# A minibinder against hemerythrin, swap by swap

The starting design is a 94-residue minibinder that lays its beta strands across a largely helical patch of hemerythrin from Pseudomonadota. The structures and outcomes here all come from computation, and none has been measured.

Target sequence: MSDSQSSAIPEIDIRNLVPVQRHAKIFEMVGSLKPGGAFVFINDHDPKPLHYQLEAEHPKQFSWTYLESGPHAWKIRIGKPAQ

Starting design: GKELVERKIKFKVLGRPVEAEIITPEVSEKEFEKIERKVEKALKKVLSKLIKKGVKKFKRIIFALDKVDGKLDYALIVIPPKSEKRIRIHTYLD

Folding the sequences together gives this model.
């Protein structure tokens, strides 16, 4: 697959992890993002503490977009702006 | 989910005064007192370890907590001064 303007965005389902493991996994992926990169995660509730932590630790450095907002699953895209 | 609200707490860790922010759903005063005690206990454990490892100051200490449909979600956020490296700490409420 050689589409230079489109890339598969990694998607992870964290619903089977306990909260501390969910936060650790998400911040591992955040730390690996390159400019212009993104990933999606799937959670079983609106992860407000995680969102708060991202903004507090990295103010204005990442985007947070709800792709799905319940009631059964929340999908959130976290993106790093291109330079 | 309901909007989260902020309160501040003050305590000492190894003789040092500490101020932390607690972010929770709006709850009764009685329920907040229970949350405050648990958060303070958890913060004392984490912060004493950091002080023993040589962390000299903390710029912001935040504990964000939410409870949705019986599920507990939380984050502990410790932001050092700009002159020190950022520290991510995850802890469990006991």

In the middle of the interface, the binder's Ile23 and Ile62 lean on the target's Tyr52, while its Ala64, Ala75 and Ile77 cover the target's Pro49, Gln53 and Ala56. On one flank, binder Lys71 forms a salt bridge with target Asp44, and binder Asp73 hydrogen-bonds to target His23 and His45. On the other, binder Arg86 and Arg88 meet target Glu57. The binder's N-terminal backbone hydrogen-bonds to target Lys48.

Each trial makes one swap in the working design, the best so far, and is compared with it.

## Trial 1: p.Leu72Ala

With p.Leu72Ala, predicted binding is weaker, and the working design is unchanged. The binder's Leu72, on strand 4, only grazes target Pro19, yet the alanine variant cannot be placed reliably. The leucine may support the strand carrying Lys71 and Asp73.

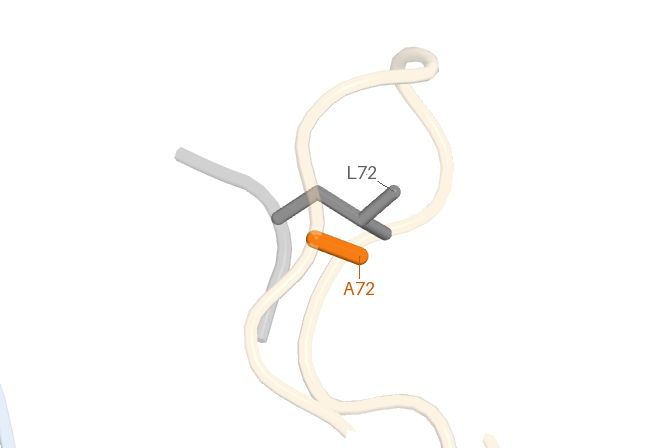
The p.Leu72Ala swap, with the old side chain gray and the new one orange; target residues, blue in close-ups, are too distant to appear here. Each close-up shows one of several predicted models, with close polar atoms joined by dashes; the description keeps to bonds found in a majority of the models.

## Trial 2: p.Leu76Tyr

Predicted binding is much weaker after p.Leu76Tyr, which is dropped. This strand 4 leucine just brushes target Gln53, and tyrosine leaves the docking uncertain. Since side chains alternate along a strand, it probably points mostly into the binder, where a larger, more polar ring could disturb the fold.

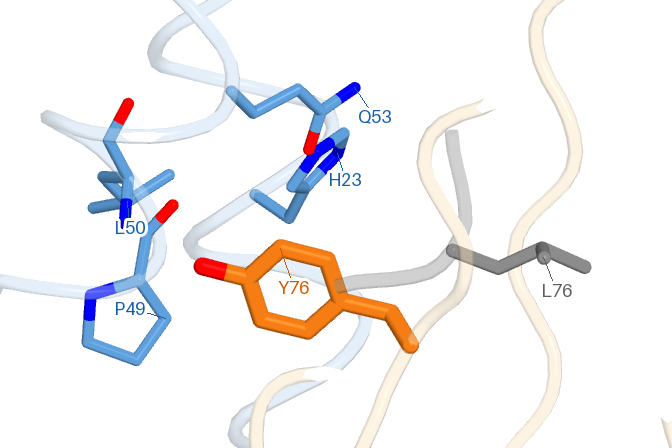
The p.Leu76Tyr swap near target His23, Pro49, Leu50 and Gln53.

## Trial 3: p.Lys2Trp

The swap p.Lys2Trp makes predicted binding much weaker and is not kept. The binder's Lys2 holds target Lys48 through a backbone hydrogen bond, which tryptophan could in principle also make. Even so, no dependable complex emerges, and the contacts do not say why.

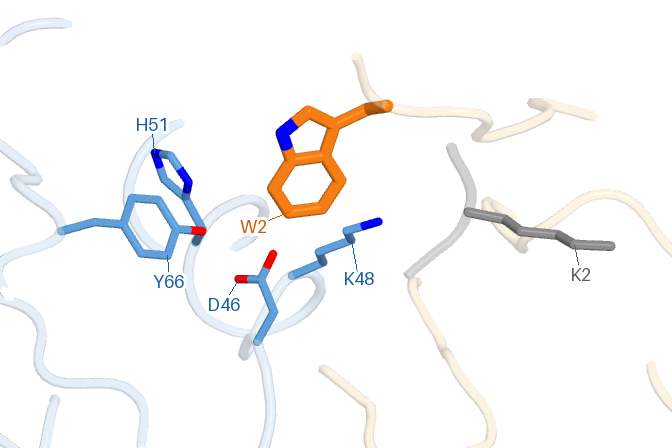
The p.Lys2Trp variant laid onto the earlier pose, near target Asp46, Lys48, His51 and Tyr66.

## Trial 4: p.Ala75Thr

For p.Ala75Thr, predicted binding is much weaker, so alanine stays. Its methyl group, on strand 4, rests against target Pro49 and Gln53, whereas the threonine variant has no well-defined placement. A branched side chain likely needs more room than this close approach allows.

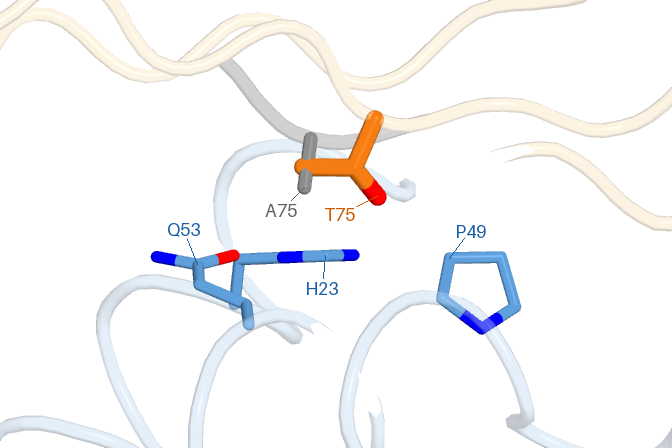
The p.Ala75Thr swap facing target His23, Pro49 and Gln53.

## Trial 5: p.Pro81Lys

With p.Pro81Lys, predicted binding is stronger, and this variant becomes the working design. Neither residue makes lasting contact with the target from this loop, and binder Arg86 even loses its hold on target Glu57. The contacts do not explain the gain, though removing proline may let the loop relax.

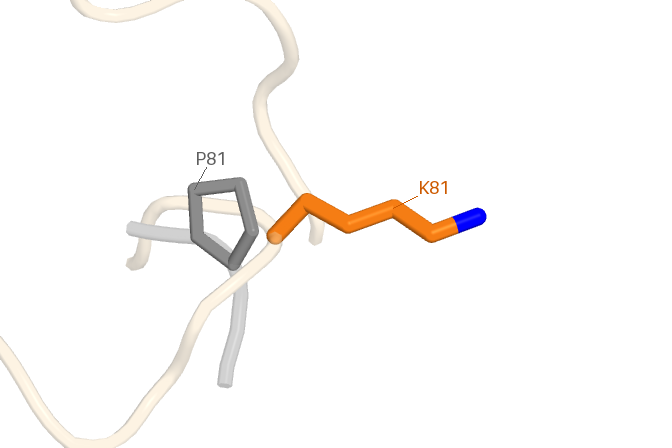
The p.Pro81Lys swap, with no target residue near enough to draw.

## Trial 6: p.Leu4Phe

Predicted binding comes out weaker for p.Leu4Phe, and leucine is retained. In the working design, Leu4 in the N-terminal loop touches both Lys48 and Tyr52 of the target, while phenylalanine keeps only Lys48. Binder Gly1 loses its backbone bond to Lys48 and binder Ile79 leaves target Ala56, although binder Arg86 touches target Glu57 again. The rigid ring seems to fit this corner less well.

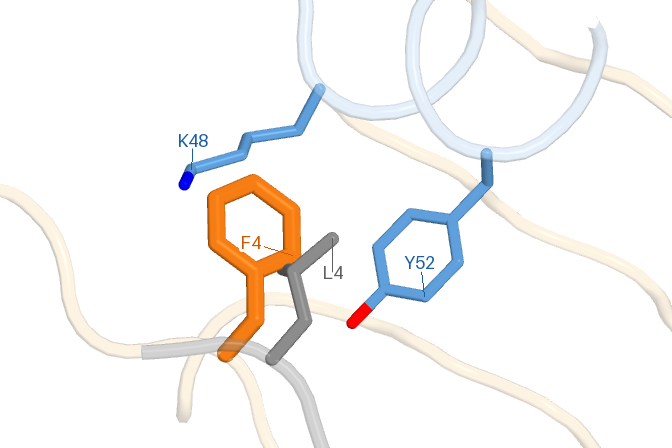
The p.Leu4Phe swap beside target Lys48 and Tyr52.

## Trial 7: p.Arg88Leu

After p.Arg88Leu, predicted binding is much weaker, and the swap is discarded. Arg88, on strand 5, has no persistent target contact in the working design, yet with leucine the binder's position becomes uncertain. The arginine bridged to target Glu57 at the start, so its charge may still matter nearby.

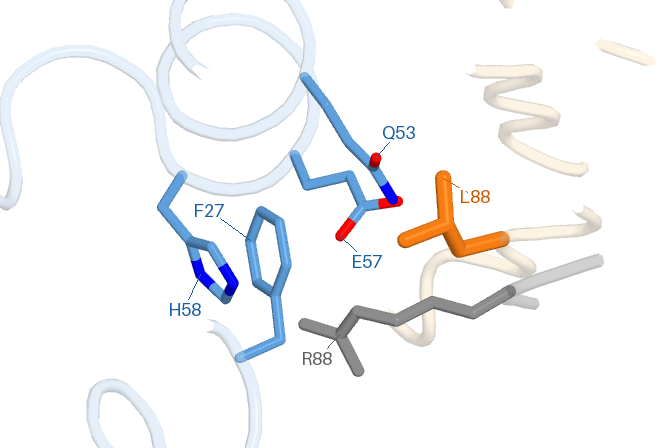
The p.Arg88Leu variant laid onto the earlier pose, near target Phe27, Gln53, Glu57 and His58.

## Trial 8: p.Ala75Glu

The p.Ala75Glu variant shows much weaker predicted binding and is set aside. Alanine's snug contact with target Pro49 and Gln53 gives way to an unreliable docking. Burying a carboxylate would be costly, but neutral threonine also fares badly, so size is the likelier common cause.

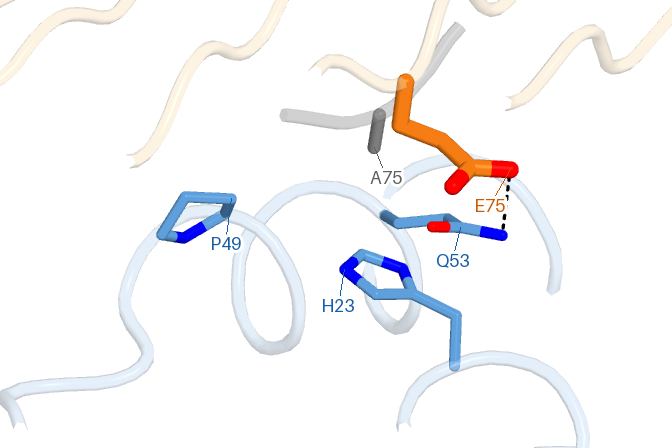
The p.Ala75Glu swap facing target His23, Pro49 and Gln53.

## Trial 9: p.Ile23Tyr

Predicted binding is weaker with p.Ile23Tyr, so isoleucine remains. Both side chains reach from strand 2 to target Tyr52, but the variant loses the backbone bond between binder Gly1 and target Lys48. The larger ring may preserve the local contact while nudging its surroundings.

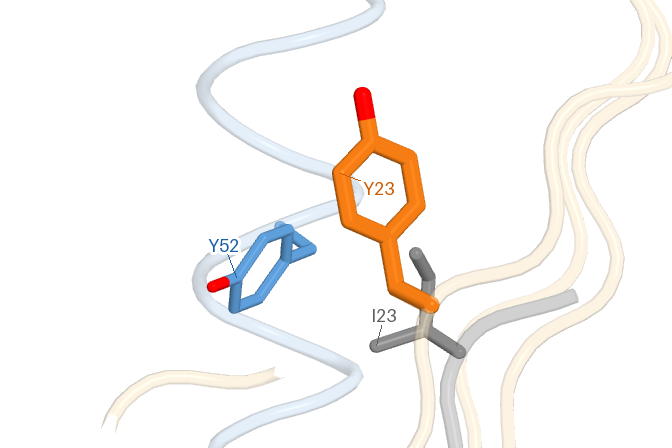
The p.Ile23Tyr swap against target Tyr52.

## Trial 10: p.His90Arg

The swap p.His90Arg leaves predicted binding about the same and is not adopted. In the working design, this loop histidine has no stable partner on the target. Arginine lies against target Glu57 and forms a salt bridge, while binder Gly1 lets go of target Lys48. The changes may cancel, or an exposed ion pair may simply add little.

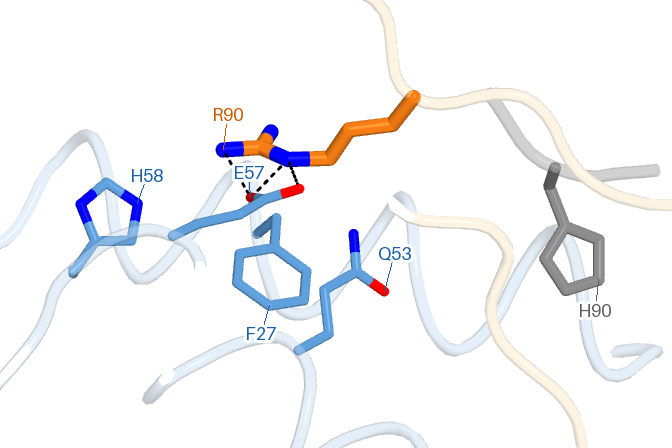
The p.His90Arg swap, with the old binder laid onto the new pose, near target Phe27, Gln53, Glu57 and His58.

## Trial 11: p.Ala75Tyr

With p.Ala75Tyr, predicted binding is much weaker, and alanine again stays. Where the methyl group fits against target Pro49 and Gln53, tyrosine yields no trustworthy complex. Branched, acidic and aromatic replacements now give the same result, which points to a lack of space.

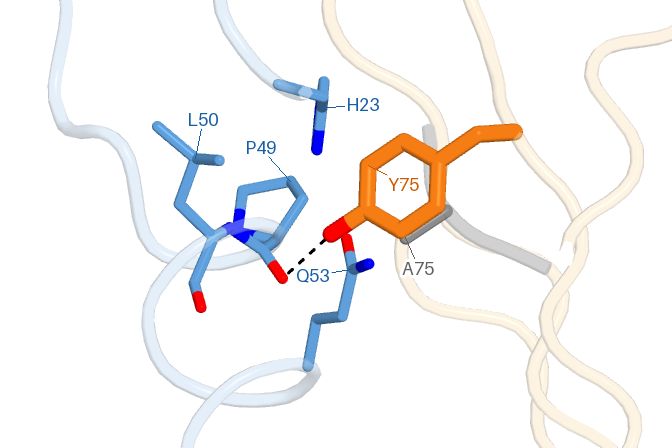
The p.Ala75Tyr swap near target His23, Pro49, Leu50 and Gln53.

## Trial 12: p.Ile23Thr

Much weaker predicted binding follows p.Ile23Thr, which is left behind. Isoleucine offers target Tyr52 a greasy surface, and with the shorter, polar threonine the binder finds no settled position. Together with the milder loss for tyrosine, this suggests a need for nonpolar bulk of about isoleucine's size.

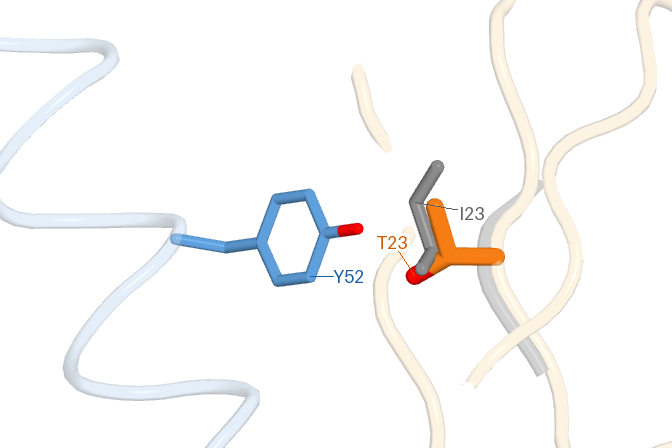
The p.Ile23Thr swap against target Tyr52.

## Trial 13: p.Ile62Leu

Predicted binding is much stronger with p.Ile62Leu, which joins Lys81 in the working design. By this point Ile62, on strand 3, only skims target Ala56, whereas leucine sits against target Tyr52. Binder Arg60 now meets Ala56, and binder Arg86 regains its contact and backbone hydrogen bond with target Glu57. In exchange, binder Gly1 releases target Lys48 and binder Ala75 leaves target Pro49.

Leucine has the same atoms as isoleucine but branches one carbon farther out. That shape probably suits the tyrosine ring better and lets the sheet reseat.

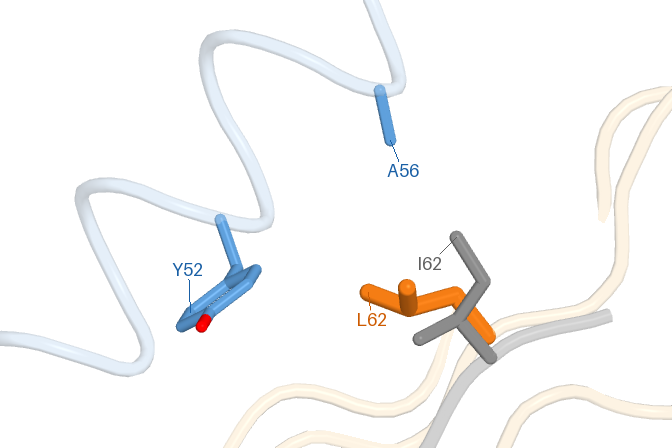
The p.Ile62Leu swap near target Tyr52 and Ala56.

## Trial 14: p.Leu4Phe

On the new working design, p.Leu4Phe gives weaker predicted binding and is not carried forward. Phenylalanine again keeps target Lys48 and loses target Tyr52, and this time binder Lys2 gives up its backbone bond to Lys48. The repeat supports a preference for leucine's shape.

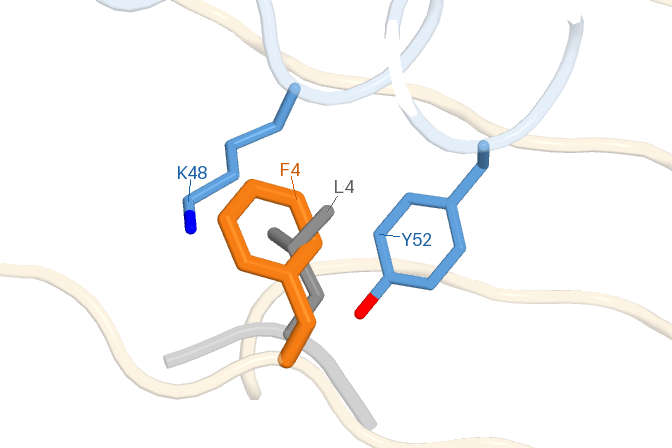
The p.Leu4Phe swap beside target Lys48 and Tyr52.

## Trial 15: p.Thr91Asn

Predicted binding is essentially unchanged by p.Thr91Asn, so threonine is kept. Neither residue engages the target consistently from this C-terminal loop, and exchanging one small polar side chain for another appears to matter little.

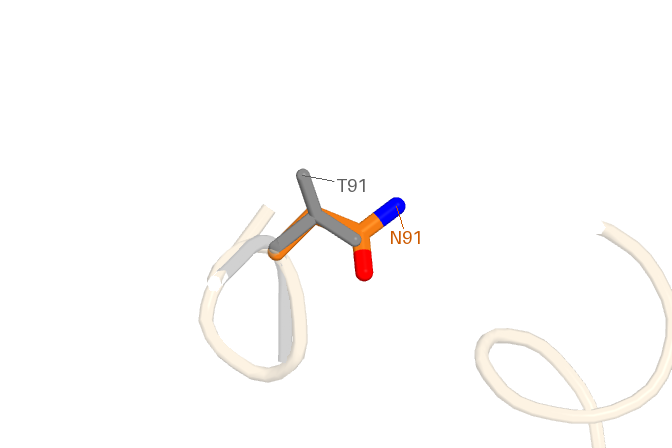
The p.Thr91Asn swap, with no target residue within drawing range.

## Trial 16: p.Arg86Lys

With p.Arg86Lys, predicted binding is weaker, and arginine stays. From its loop, Arg86 lies along target Glu57 and hydrogen-bonds to that residue's backbone. Lysine keeps the touch but loses the bond, while binder Ala75 returns to target Pro49. Since the charge is the same, the guanidinium group's reach and geometry probably make the difference.

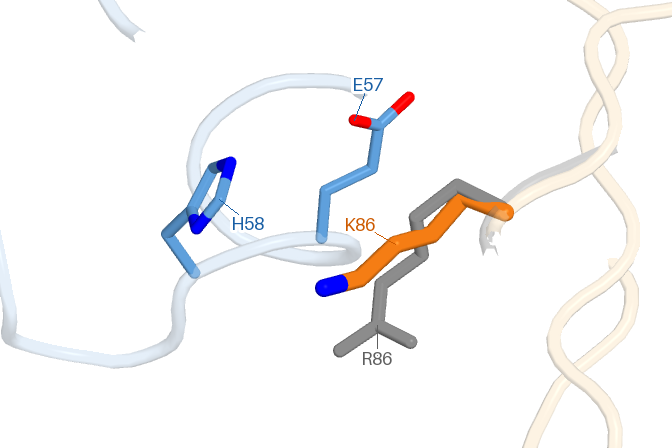
The p.Arg86Lys swap near target Glu57 and His58.

## Trial 17: p.Lys71Leu

The swap p.Lys71Leu brings much weaker predicted binding and is dropped. Lys71, on strand 4, forms a salt bridge with target Asp44, while leucine makes only glancing contact with Asp44 and His45. Binder Arg60 also leaves target Ala56, and binder Ala64 leaves target Tyr52. The ion pair seems to help seat the whole sheet.

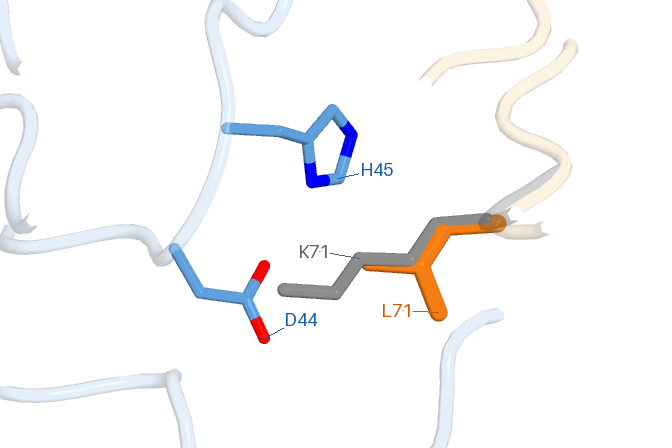
The p.Lys71Leu swap beside target Asp44 and His45.

## Trial 18: p.Arg88Ile

Predicted binding is much weaker for p.Arg88Ile, leaving the working design as it is. Here Arg88 rests on target Phe27 and forms a salt bridge with target Glu57, and the isoleucine variant cannot be docked reliably. Like leucine, isoleucine lacks both length and charge, and either could be what matters.

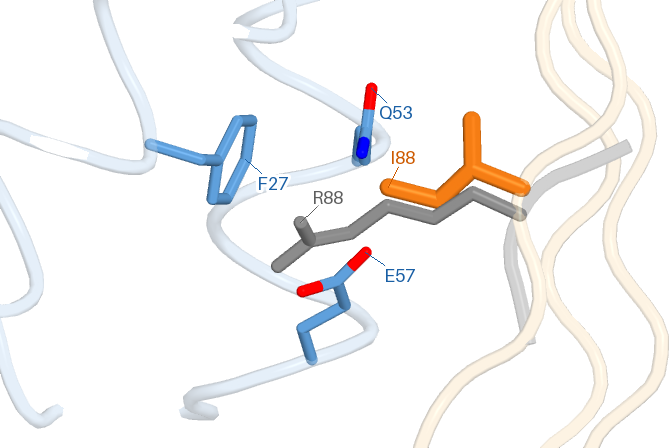
The p.Arg88Ile variant laid onto the earlier pose, near target Phe27, Gln53 and Glu57.

## What this target wants from a binder

The best design overall is p.Ile62Leu/p.Pro81Lys. Its predicted binding is much stronger than that of the starting design, and its interface is modelled with confidence.

Final design: GKELVERKIKFKVLGRPVEAEIITPEVSEKEFEKIERKVEKALKKVLSKLIKKGVKKFKRILFALDKVDGKLDYALIVIPKKSEKRIRIHTYLD

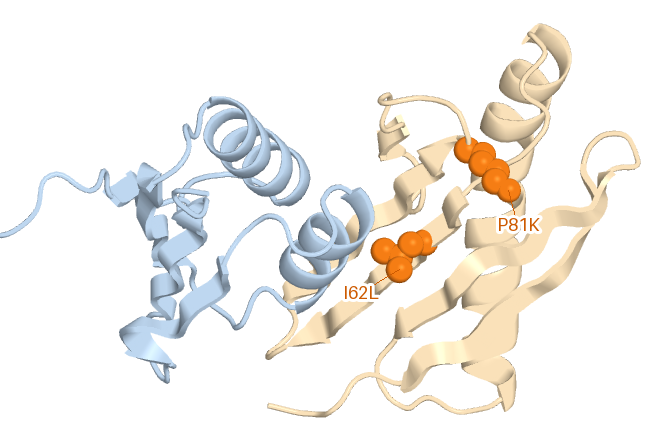
The final complex, with the target pale blue, the binder pale orange and the side chains changed by p.Ile62Leu/p.Pro81Lys as orange spheres.

The predictions favor medium-sized aliphatic side chains around target Tyr52, namely the binder's Leu4, Ile23 and Leu62. Opposite target Pro49 and Gln53, they favor alanine at binder position 75.

At the flanks, they favor long, positive side chains, with binder Lys71 facing target Asp44, and binder Arg86 and Arg88 facing target Glu57. Binder Asp73 retains its hydrogen bonds to target His23 and His45, though no trial tests it. Away from direct contact, lysine is preferred to proline at binder position 81, for unclear reasons.

They argue against aromatic rings at binder positions 2, 4, 23 and 76, threonine at 23, added bulk at 75, and aliphatic replacements at 71 or 88. Trimming binder Leu72 also carries a predicted cost, so even a residue that hardly meets the target is not necessarily free to change.